The target is a YcfA family protein, with this sequence: MDKLPVVSGREVVRRLEKVGFVFVRRKGSHMILRREVPPKMTLSVPDHKELKRRTLKSILRQVNLPVEEFERLK

The starting binder is an antibody Fv, numbered sequentially along each chain: VH: QITLKESGPTLVKPTQTLTLTCTFSGFSLSTSGIVVSWIRQPPGKALEWLALIGANDNKYNNPSLKSRLTVTKDTSKNQVVLTMTNMDPVDTATYYCARINFRGVFDYWGQGTLVTVSS VL: DIQMTQSPSSLSTSVGDRVTITCRASQGIKKWLAWYQQKPGKAPKLLIYEKSKLQSGVASRFSGSGSGTDFTFTISSLQPEDVATYFCQQYHDTNWTFGQGTKLEIK

Predicted structure:
């Protein structure tokens, strides 16, 4: 079983900004990011104090970011 | 240990279709968040990016070659396949497959395979 | 397309010397620049990403700097094993482009 950390949406955003994502805008309870480097994409991250494990797993899969590398971005 | 290896014909006649396979090990395209790309290098010239394919069906072709390129994957075999139509002598190059990491850079490359297109 | 122009095309210098190679982008690429080493008959090896960050396992004598359109790659003290062709690559835009390379030799 994957050992996913317990993190907030804002912590996810902070870590993704270190690898080429930029905050674009807020849409409701979601933070919208854009990958600045190719392949370009838009990503929605819930602004929750604690993301559900399934939500975090989905985000990491969408951005092709291994859990190990995500943890190194702390 | 992460490795990639290109395989396919080394000699192709003009107008023929080139098919190259990249077989990789030490990671999975379906579970590791990896993007694989094709790059070529004509003798004595700069590298030229060709195409990429990722886990979430992310596909991009170099716009200048877009209609000639098709990239597909077989996740169960750890393979990515490049097809390039209507080959011409100017397409003579060493063809590489390489891994694009989450930072967007090519961190692991295959050894390359020279493809000669003879008139 | 963003064109990458390197200088010099070739360089011959002595062990222990400081080596400087420059790369210019035809338009702004922010920090999205990488440097690669390629030895004859071998695949490229990533040395530097984000203009100045050292890839894991790469010797500390390699460094990079620059901004916007002008970038510099430096070997602080040339070693015999550093004989290779070095090239830059922008990854700011899709349709990644590479410099033409600088062939480095030892006198």
């Amino acid at each position: 079983m994957d050992k996913l950390p317990v993190v907030s949406g804002r912590e996810v955003v902070r870590r993704l900004e270190k690898v080429g994502f930029v905050f674009v805008r807020r849409k409701g309870s979601h933070m919208i990011l854009r990958r600045e480097v190719p392949p370009k994409m838009t990503l929605s991250v819930p602004d929750h104090k604690e993301l559900k494990r399934r939500t975090l797993k989905s985000i990491l899969r969408q951005v092709n970011l291994p859990v190990e590398e995500f943890e190194r971005l702390k | 240990q992460i490795t990639l290896k290109e395989s396919g014909p080394t000699l192709v006649k003009p107008t023929q279709t080139l098919t190259l396979t990249c077989t990789f090990s030490g990671f999975s395209l379906s579970t590791s968040g990896i993007v694989v790309s094709w790059i070529r290098q004509p003798p004595g010239k700069a590298l030229e990016w060709l195409a990429l394919i990722g886990a979430n069906d992310n596909k991009y072709n170099n716009p200048s070659l877009k209609s000639r390129l098709t990239v597909t994957k077989d996740t169960s075999k750890n393979q990515v396949v490049l097809t390039m139509t209507n080959m011409d002598p100017v397409d003579t190059a060493t063809y590489y497959c390489a891994r694009i990491n989450f930072r967007g850079v090519f961190d692991y490359w295959g050894q390359g395979t020279l493809v000669t297109v003879s008139s | 397309d963003i064109q990458m122009t390197q200088s010099p095309s070739s360089l011959s210098t002595s062990v222990g010397d400081r080596v400087t190679i420059t790369c210019r982008a035809s338009q702004g690429i922010k920090k999205w620049l990488a440097w690669y080493q390629q030895k004859p008959g071998k695949a490229p090896k990533l040395l530097i990403y984000e203009k100045s960050k050292l890839q894991s396992g790469v010797a500390s004598r390699f460094s990079g700097s620059g901004s916007g359109t002008d970038f510099t790659f430096t070997i602080s003290s040339l070693q015999p094993e550093d004989v290779a062709t070095y090239f830059c690559q922008q990854y700011h835009d899709t349709n990644w482009t590479f410099g033409q390379g600088t062939k480095l030799e030892i006198k």

All structures and changes in binding described here are computational predictions, not laboratory measurements.

The first step substitutes F to Y at heavy position 102, G to E at heavy 104 and Y to K at light 91, and is predicted to be severely damaging. Originally, heavy F102 rests against target V19, L65, P66 and E69, light Y91 meets target V37, and heavy G104 grazes target P38. The variant cannot be placed reliably, so its contacts are unknown. New charges beside nonpolar valine and proline may be responsible. The starting design remains the current lead.

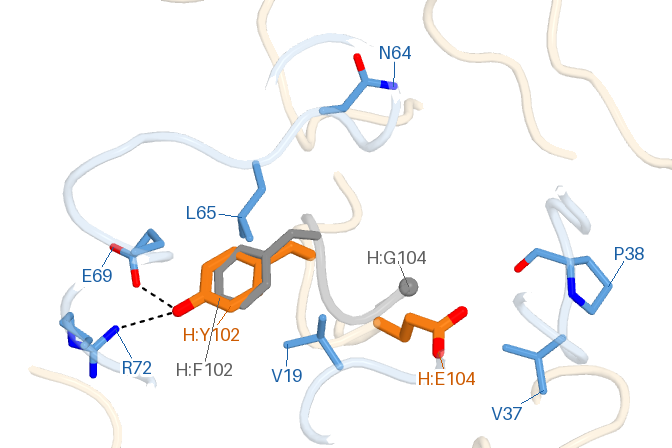
Heavy F102Y and G104E are shown near target V19, P38 and E69, with old side chains gray, new ones orange and target residues blue. In every panel, a dashed line is a polar contact in that particular model; the text goes by what most predictions agree on, which may be fewer bonds.

Substituting F to G at heavy 102 and W to R at light 96 gives a large predicted loss. No dependable docking emerges. Glycine removes the ring that lay against target L65 and P66, while arginine puts a charge where tryptophan covered target P38. Either could cost nonpolar contact.

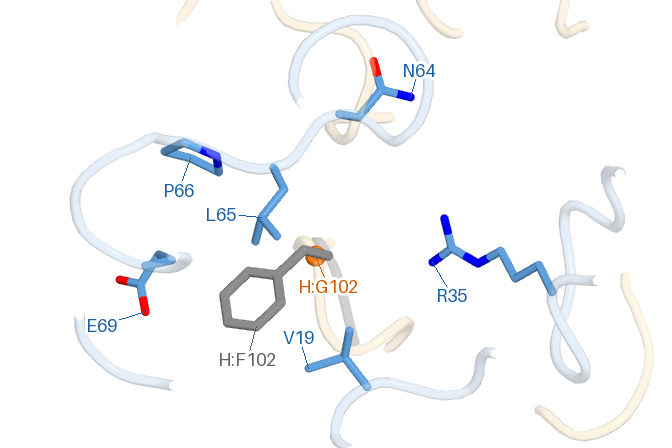
Heavy F102G is overlaid on the earlier pose beside target V19, L65 and P66.

Next come three heavy substitutions, N to Y at 56, F to K at 102 and R to W at 103, which are predicted to impair binding greatly. Heavy N56 had no stable contact and R103 only marginal ones, making the F102 ring the clearest thing lost. The variant's placement is uncertain, however, and the added bulk could also matter.

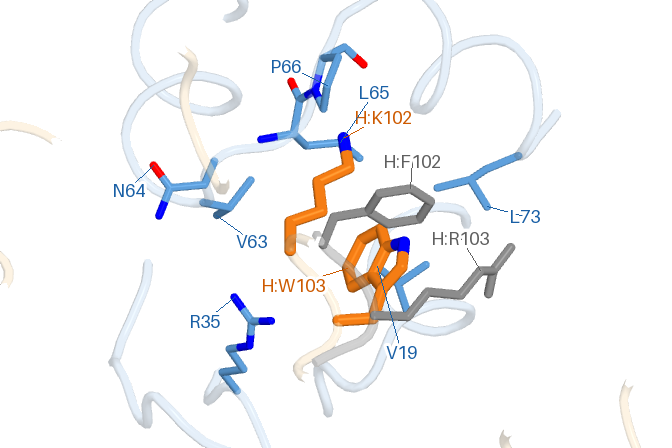
Heavy F102K and R103W are overlaid on the earlier pose near target V19, P66 and L73.

Pairing G to D at heavy 33 with F to Y at heavy 102 is predicted to be advantageous. Tyrosine keeps the ring's contacts with target V19, L65, P66 and E69 and adds a hydrogen bond to E69, although the backbone bond to target R35 disappears. A ring with a hydroxyl plausibly suits this nonpolar patch with its acidic edge. Heavy D33 only brushes target R61 and N64, but its contribution cannot be separated. Both substitutions enter the current lead.

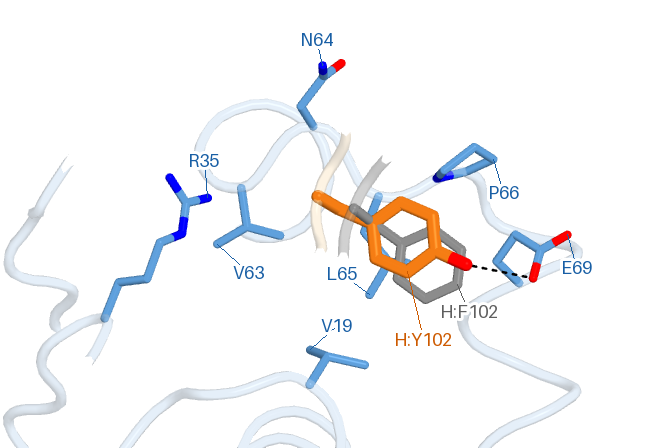
Heavy F102Y is shown among target V19, L65, P66 and E69.

S to R at heavy 30, D to R at light 93 and T to I at light 94 are predicted to be tolerated, leaving binding about level. Like their predecessors, heavy R30 skims target R61, light R93 skims target P38, and light I94 lies against P38. Contacts with target R61 and P39 appear elsewhere without a net benefit, and the substitutions are not kept.

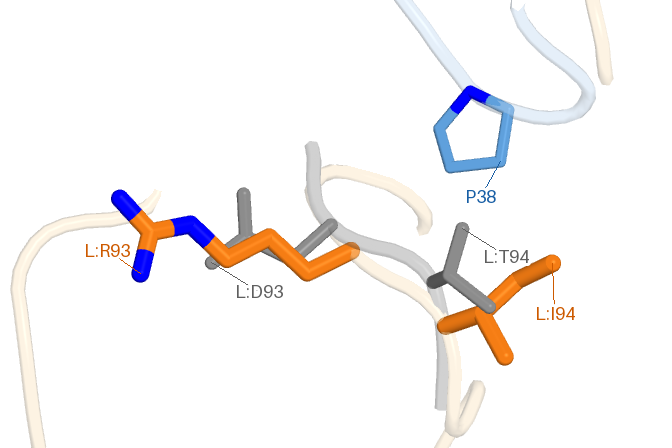
Light T94I and D93R are shown beside target P38.

Two light substitutions, K to R at 30 and Y to W at 91, are predicted to diminish binding sharply. Arginine preserves the salt bridge to target E36, and tryptophan reaches target P38 as well as V37. Yet the binder shifts, and despite some new contacts, heavy Y102 loses target P66 and light T94 loses target P38. The larger ring may push its neighbours out of position.

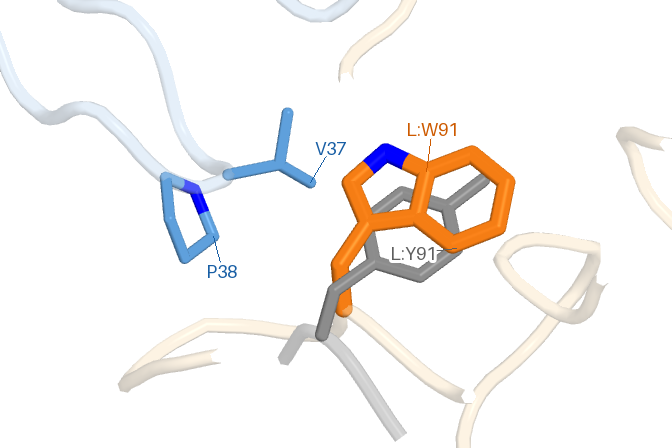
Light Y91W is shown with target V37 and P38.

The next step combines G to Q at heavy 54 with W to F at both light 32 and light 96, for a large predicted loss. Heavy Q54 gains contact with target P39, and light F96 still covers target P38. Light F32 retains target V37 but no longer reaches E36. That smaller ring is a reasonable suspect, though it is not tested alone.

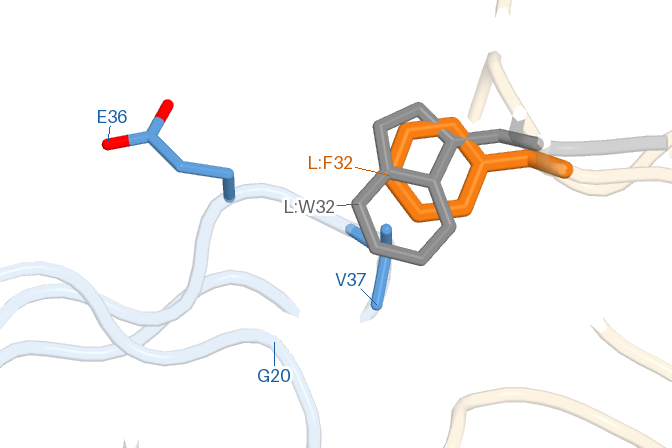
Light W32F is shown near target G20, E36 and V37.

D to G at heavy 33, G to Q at heavy 54 and W to F at light 96 are together predicted to boost binding. Heavy Q54 lies along target P39 and K40 and hydrogen bonds to the K40 backbone, where glycine made no lasting contact. Light F96 keeps target P38. The binder settles differently, with heavy G33 skirting target P39, M41 and Q62 to N64, heavy S32 bonding to the backbone of target Q62, and heavy V35 meeting target P39. In exchange, light K30 and W32 release target E36, and heavy Y102 leaves target V19.

All three substitutions pass into the current lead. This variant differs from the preceding one only in having heavy G33 and light W32, so one or both account for the contrast.

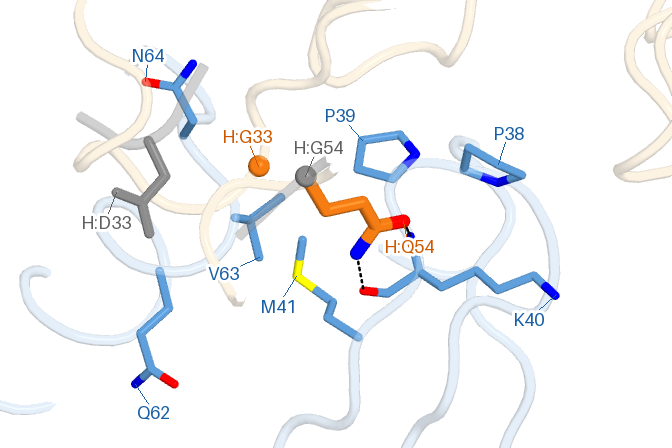
Heavy D33G and G54Q are shown near target P39, K40 and Q62, with the old binder overlaid on the new pose.

A large predicted loss follows the heavy substitutions T to V at 31, L to N at 52 and R to Y at 103. Valine loosens the contact with target N64, and polar asparagine gives up leucine's contact with target P38. Tyrosine reaches target V19 but forfeits arginine's salt bridge to target E69 and backbone bond to target R35. Heavy Q54 also disengages from target P39 and K40, so several causes are possible.

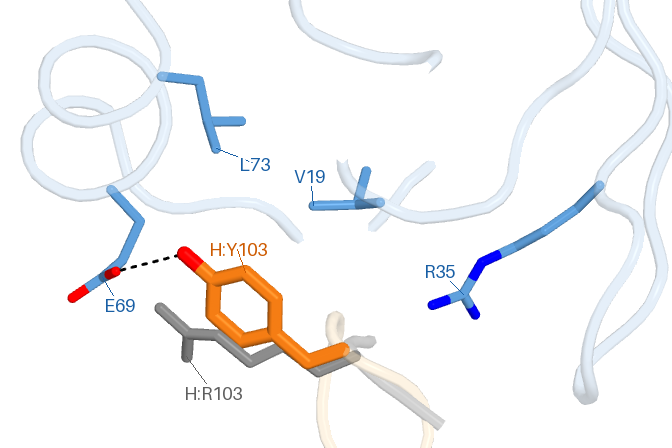
Heavy R103Y is shown with target V19, R35, E69 and L73.

Changing Q to E at heavy 54, Y to A at heavy 60 and Y to I at heavy 102 is predicted to be very damaging. Glutamate preserves glutamine's contacts, but alanine cannot reach target K40, which also loses its hydrogen bond with light T94. Isoleucine trades the ring's contacts with target N64, L65, P66 and E69 for V63 and a backbone bond to R35. Hydrophobicity alone may not replace a broad, flat ring.

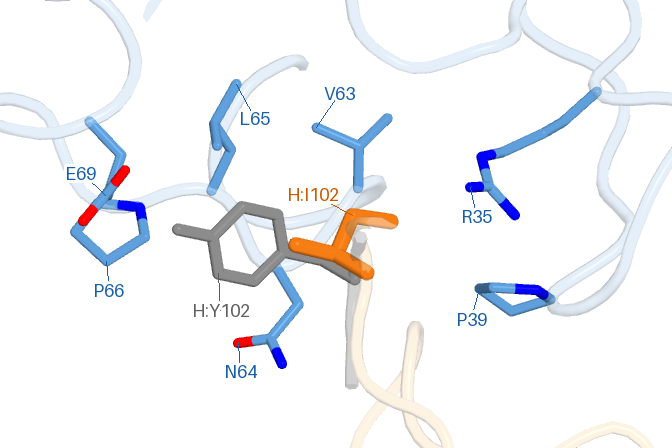
Heavy Y102I is shown among target R35, V63, L65 and P66.

When Y to I at heavy 102 accompanies R to K at heavy 103 and T to S at light 94, the set is predicted to impair binding severely. Isoleucine again abandons target L65 and P66. Lysine retains the positive charge but not the salt bridge to target E69, perhaps because it lacks arginine's reach and forked tip. Serine keeps only glancing contact with target P38 and K40, losing threonine's hydrogen bond to K40.

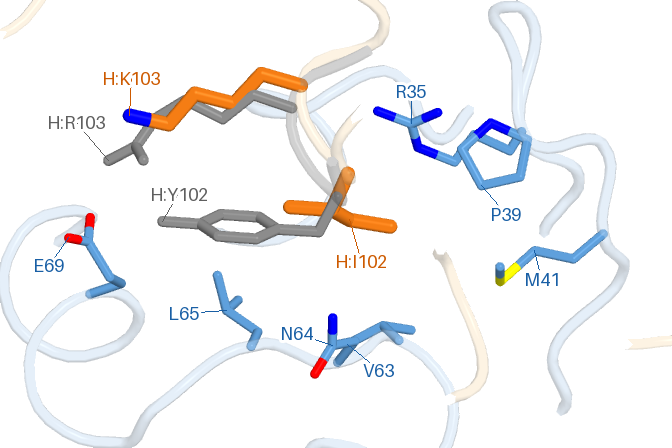
Heavy Y102I and R103K are shown near target R35, V63 and E69.

Y to A at heavy 102 with K to R at light 31 is predicted to diminish binding greatly. Alanine makes only a backbone bond to target R35, leaving the ring's patch uncovered. Light R31 bonds to the backbone of target E17 instead of K18, while heavy L52 and Q54 lose target P38 and K40, respectively. The missing ring seems the likelier cause.

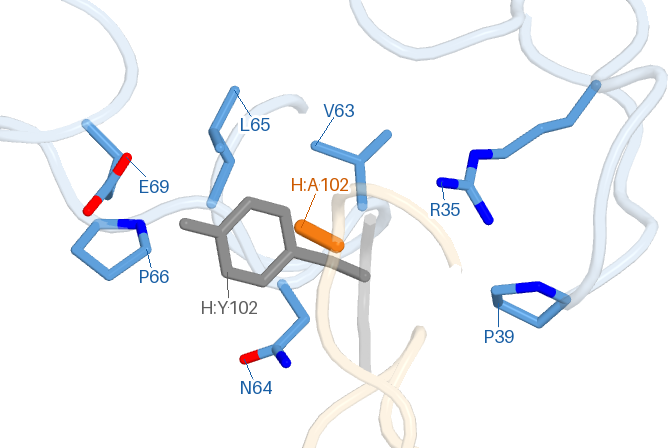
Heavy Y102A is shown with target R35, L65, P66 and E69.

The heavy substitutions G to H at 33, L to Y at 52 and Y to R at 102 bring a steep predicted loss. Histidine hydrogen bonds to target N64, tyrosine maintains contact with target P38, and arginine forms a salt bridge to target E69. However, the ring contacts at heavy 102 vanish, and heavy S32 parts from target Q62. The new polar bonds apparently cannot compensate.

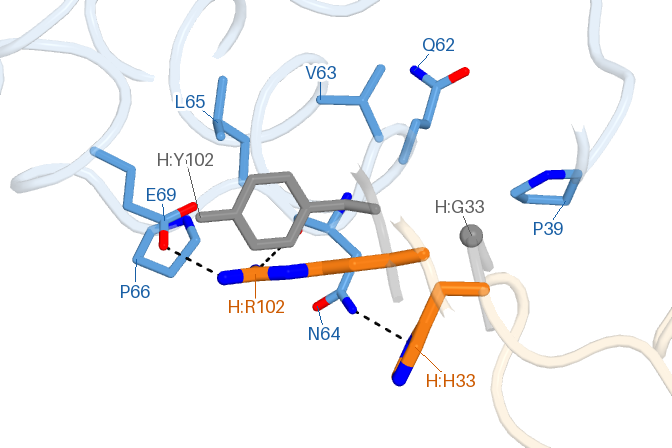
Heavy Y102R and G33H are shown near target Q62, N64 and E69.

Introducing Q to E at heavy 54 and H to E at light 92 is predicted to be strongly damaging. Light 92, formerly just grazing target V37, now forms a salt bridge to target K40, while heavy E54 keeps only target P39. The binder shifts, separating heavy S32 from target Q62 and heavy V35 from target P39. Since heavy E54 kept its contacts in an earlier step, the pull of light E92 may contribute to this rearrangement.

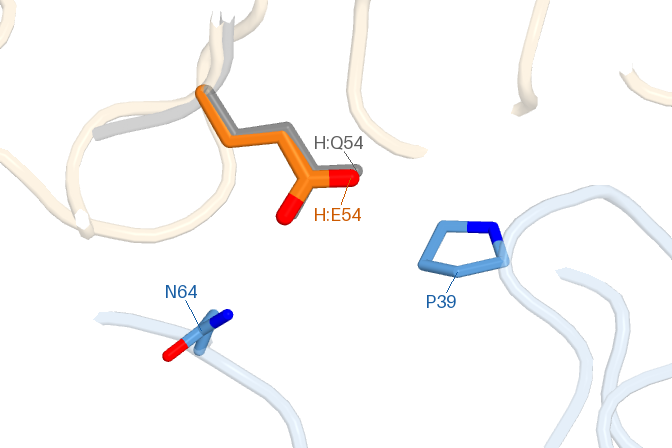
Heavy Q54E is shown with target P39 and N64, with the old binder overlaid on the new pose.

A to S at heavy 55, N to D at heavy 56 and D to S at light 93 are predicted to improve binding. The contacts do not explain why: before and after, heavy 55 has no consistent partner, heavy 56 brushes target K40, and light 93 brushes target V37. Attraction between the new aspartate and that lysine is one possibility. All three substitutions are kept.

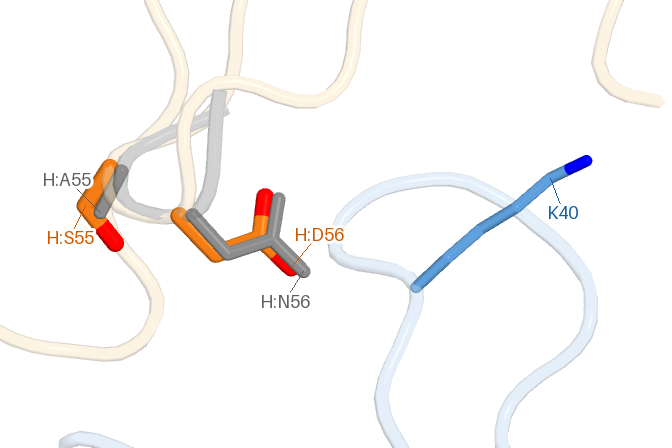
Heavy N56D and A55S are shown near target K40.

The resulting design is the best overall, with a confidently modelled interface and a large predicted gain over the start. It carries heavy Q54, S55, D56 and Y102, and light S93 and F96: VH: QITLKESGPTLVKPTQTLTLTCTFSGFSLSTSGIVVSWIRQPPGKALEWLALIQSDDNKYNNPSLKSRLTVTKDTSKNQVVLTMTNMDPVDTATYYCARINYRGVFDYWGQGTLVTVSS VL: DIQMTQSPSSLSTSVGDRVTITCRASQGIKKWLAWYQQKPGKAPKLLIYEKSKLQSGVASRFSGSGSGTDFTFTISSLQPEDVATYFCQQYHSTNFTFGQGTKLEIK

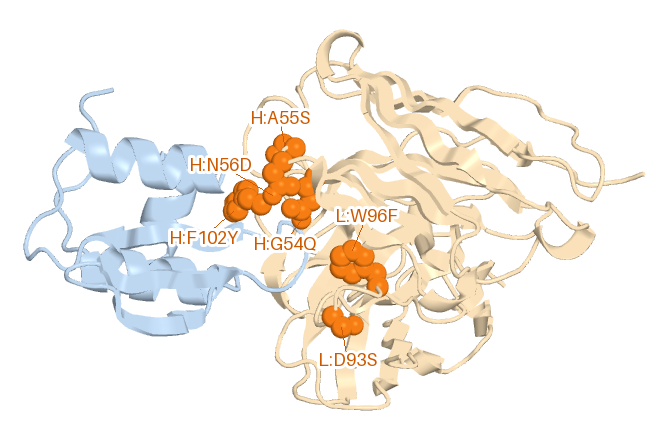
The whole complex is shown with the target pale blue, the binder pale orange and side chains that differ from the start as orange spheres.

Against this target, the predictions favor an aromatic ring, here tyrosine, at heavy 102 over target L65, P66 and E69, with arginine at heavy 103 pairing with E69. Target V37, P38 and P39 suit a nonpolar surround of heavy V35, L52 and I100 and light F96. Target K40 is held by the ring of heavy Y60 and by hydrogen bonds from heavy Q54 and light T94. At the edges, light W32 covers target V19 and G20, light K31 bonds to the backbone of target K18, and heavy S32, beside a small G33, bonds to that of target Q62.

Because substitutions come in groups, the cautions are inferences. The predictions disfavor small, branched or positively charged residues at heavy 102, replacing heavy R103, shrinking light W32, and adding charge or bulk at light 91. They also disfavor new salt bridges that come at the expense of the existing fit.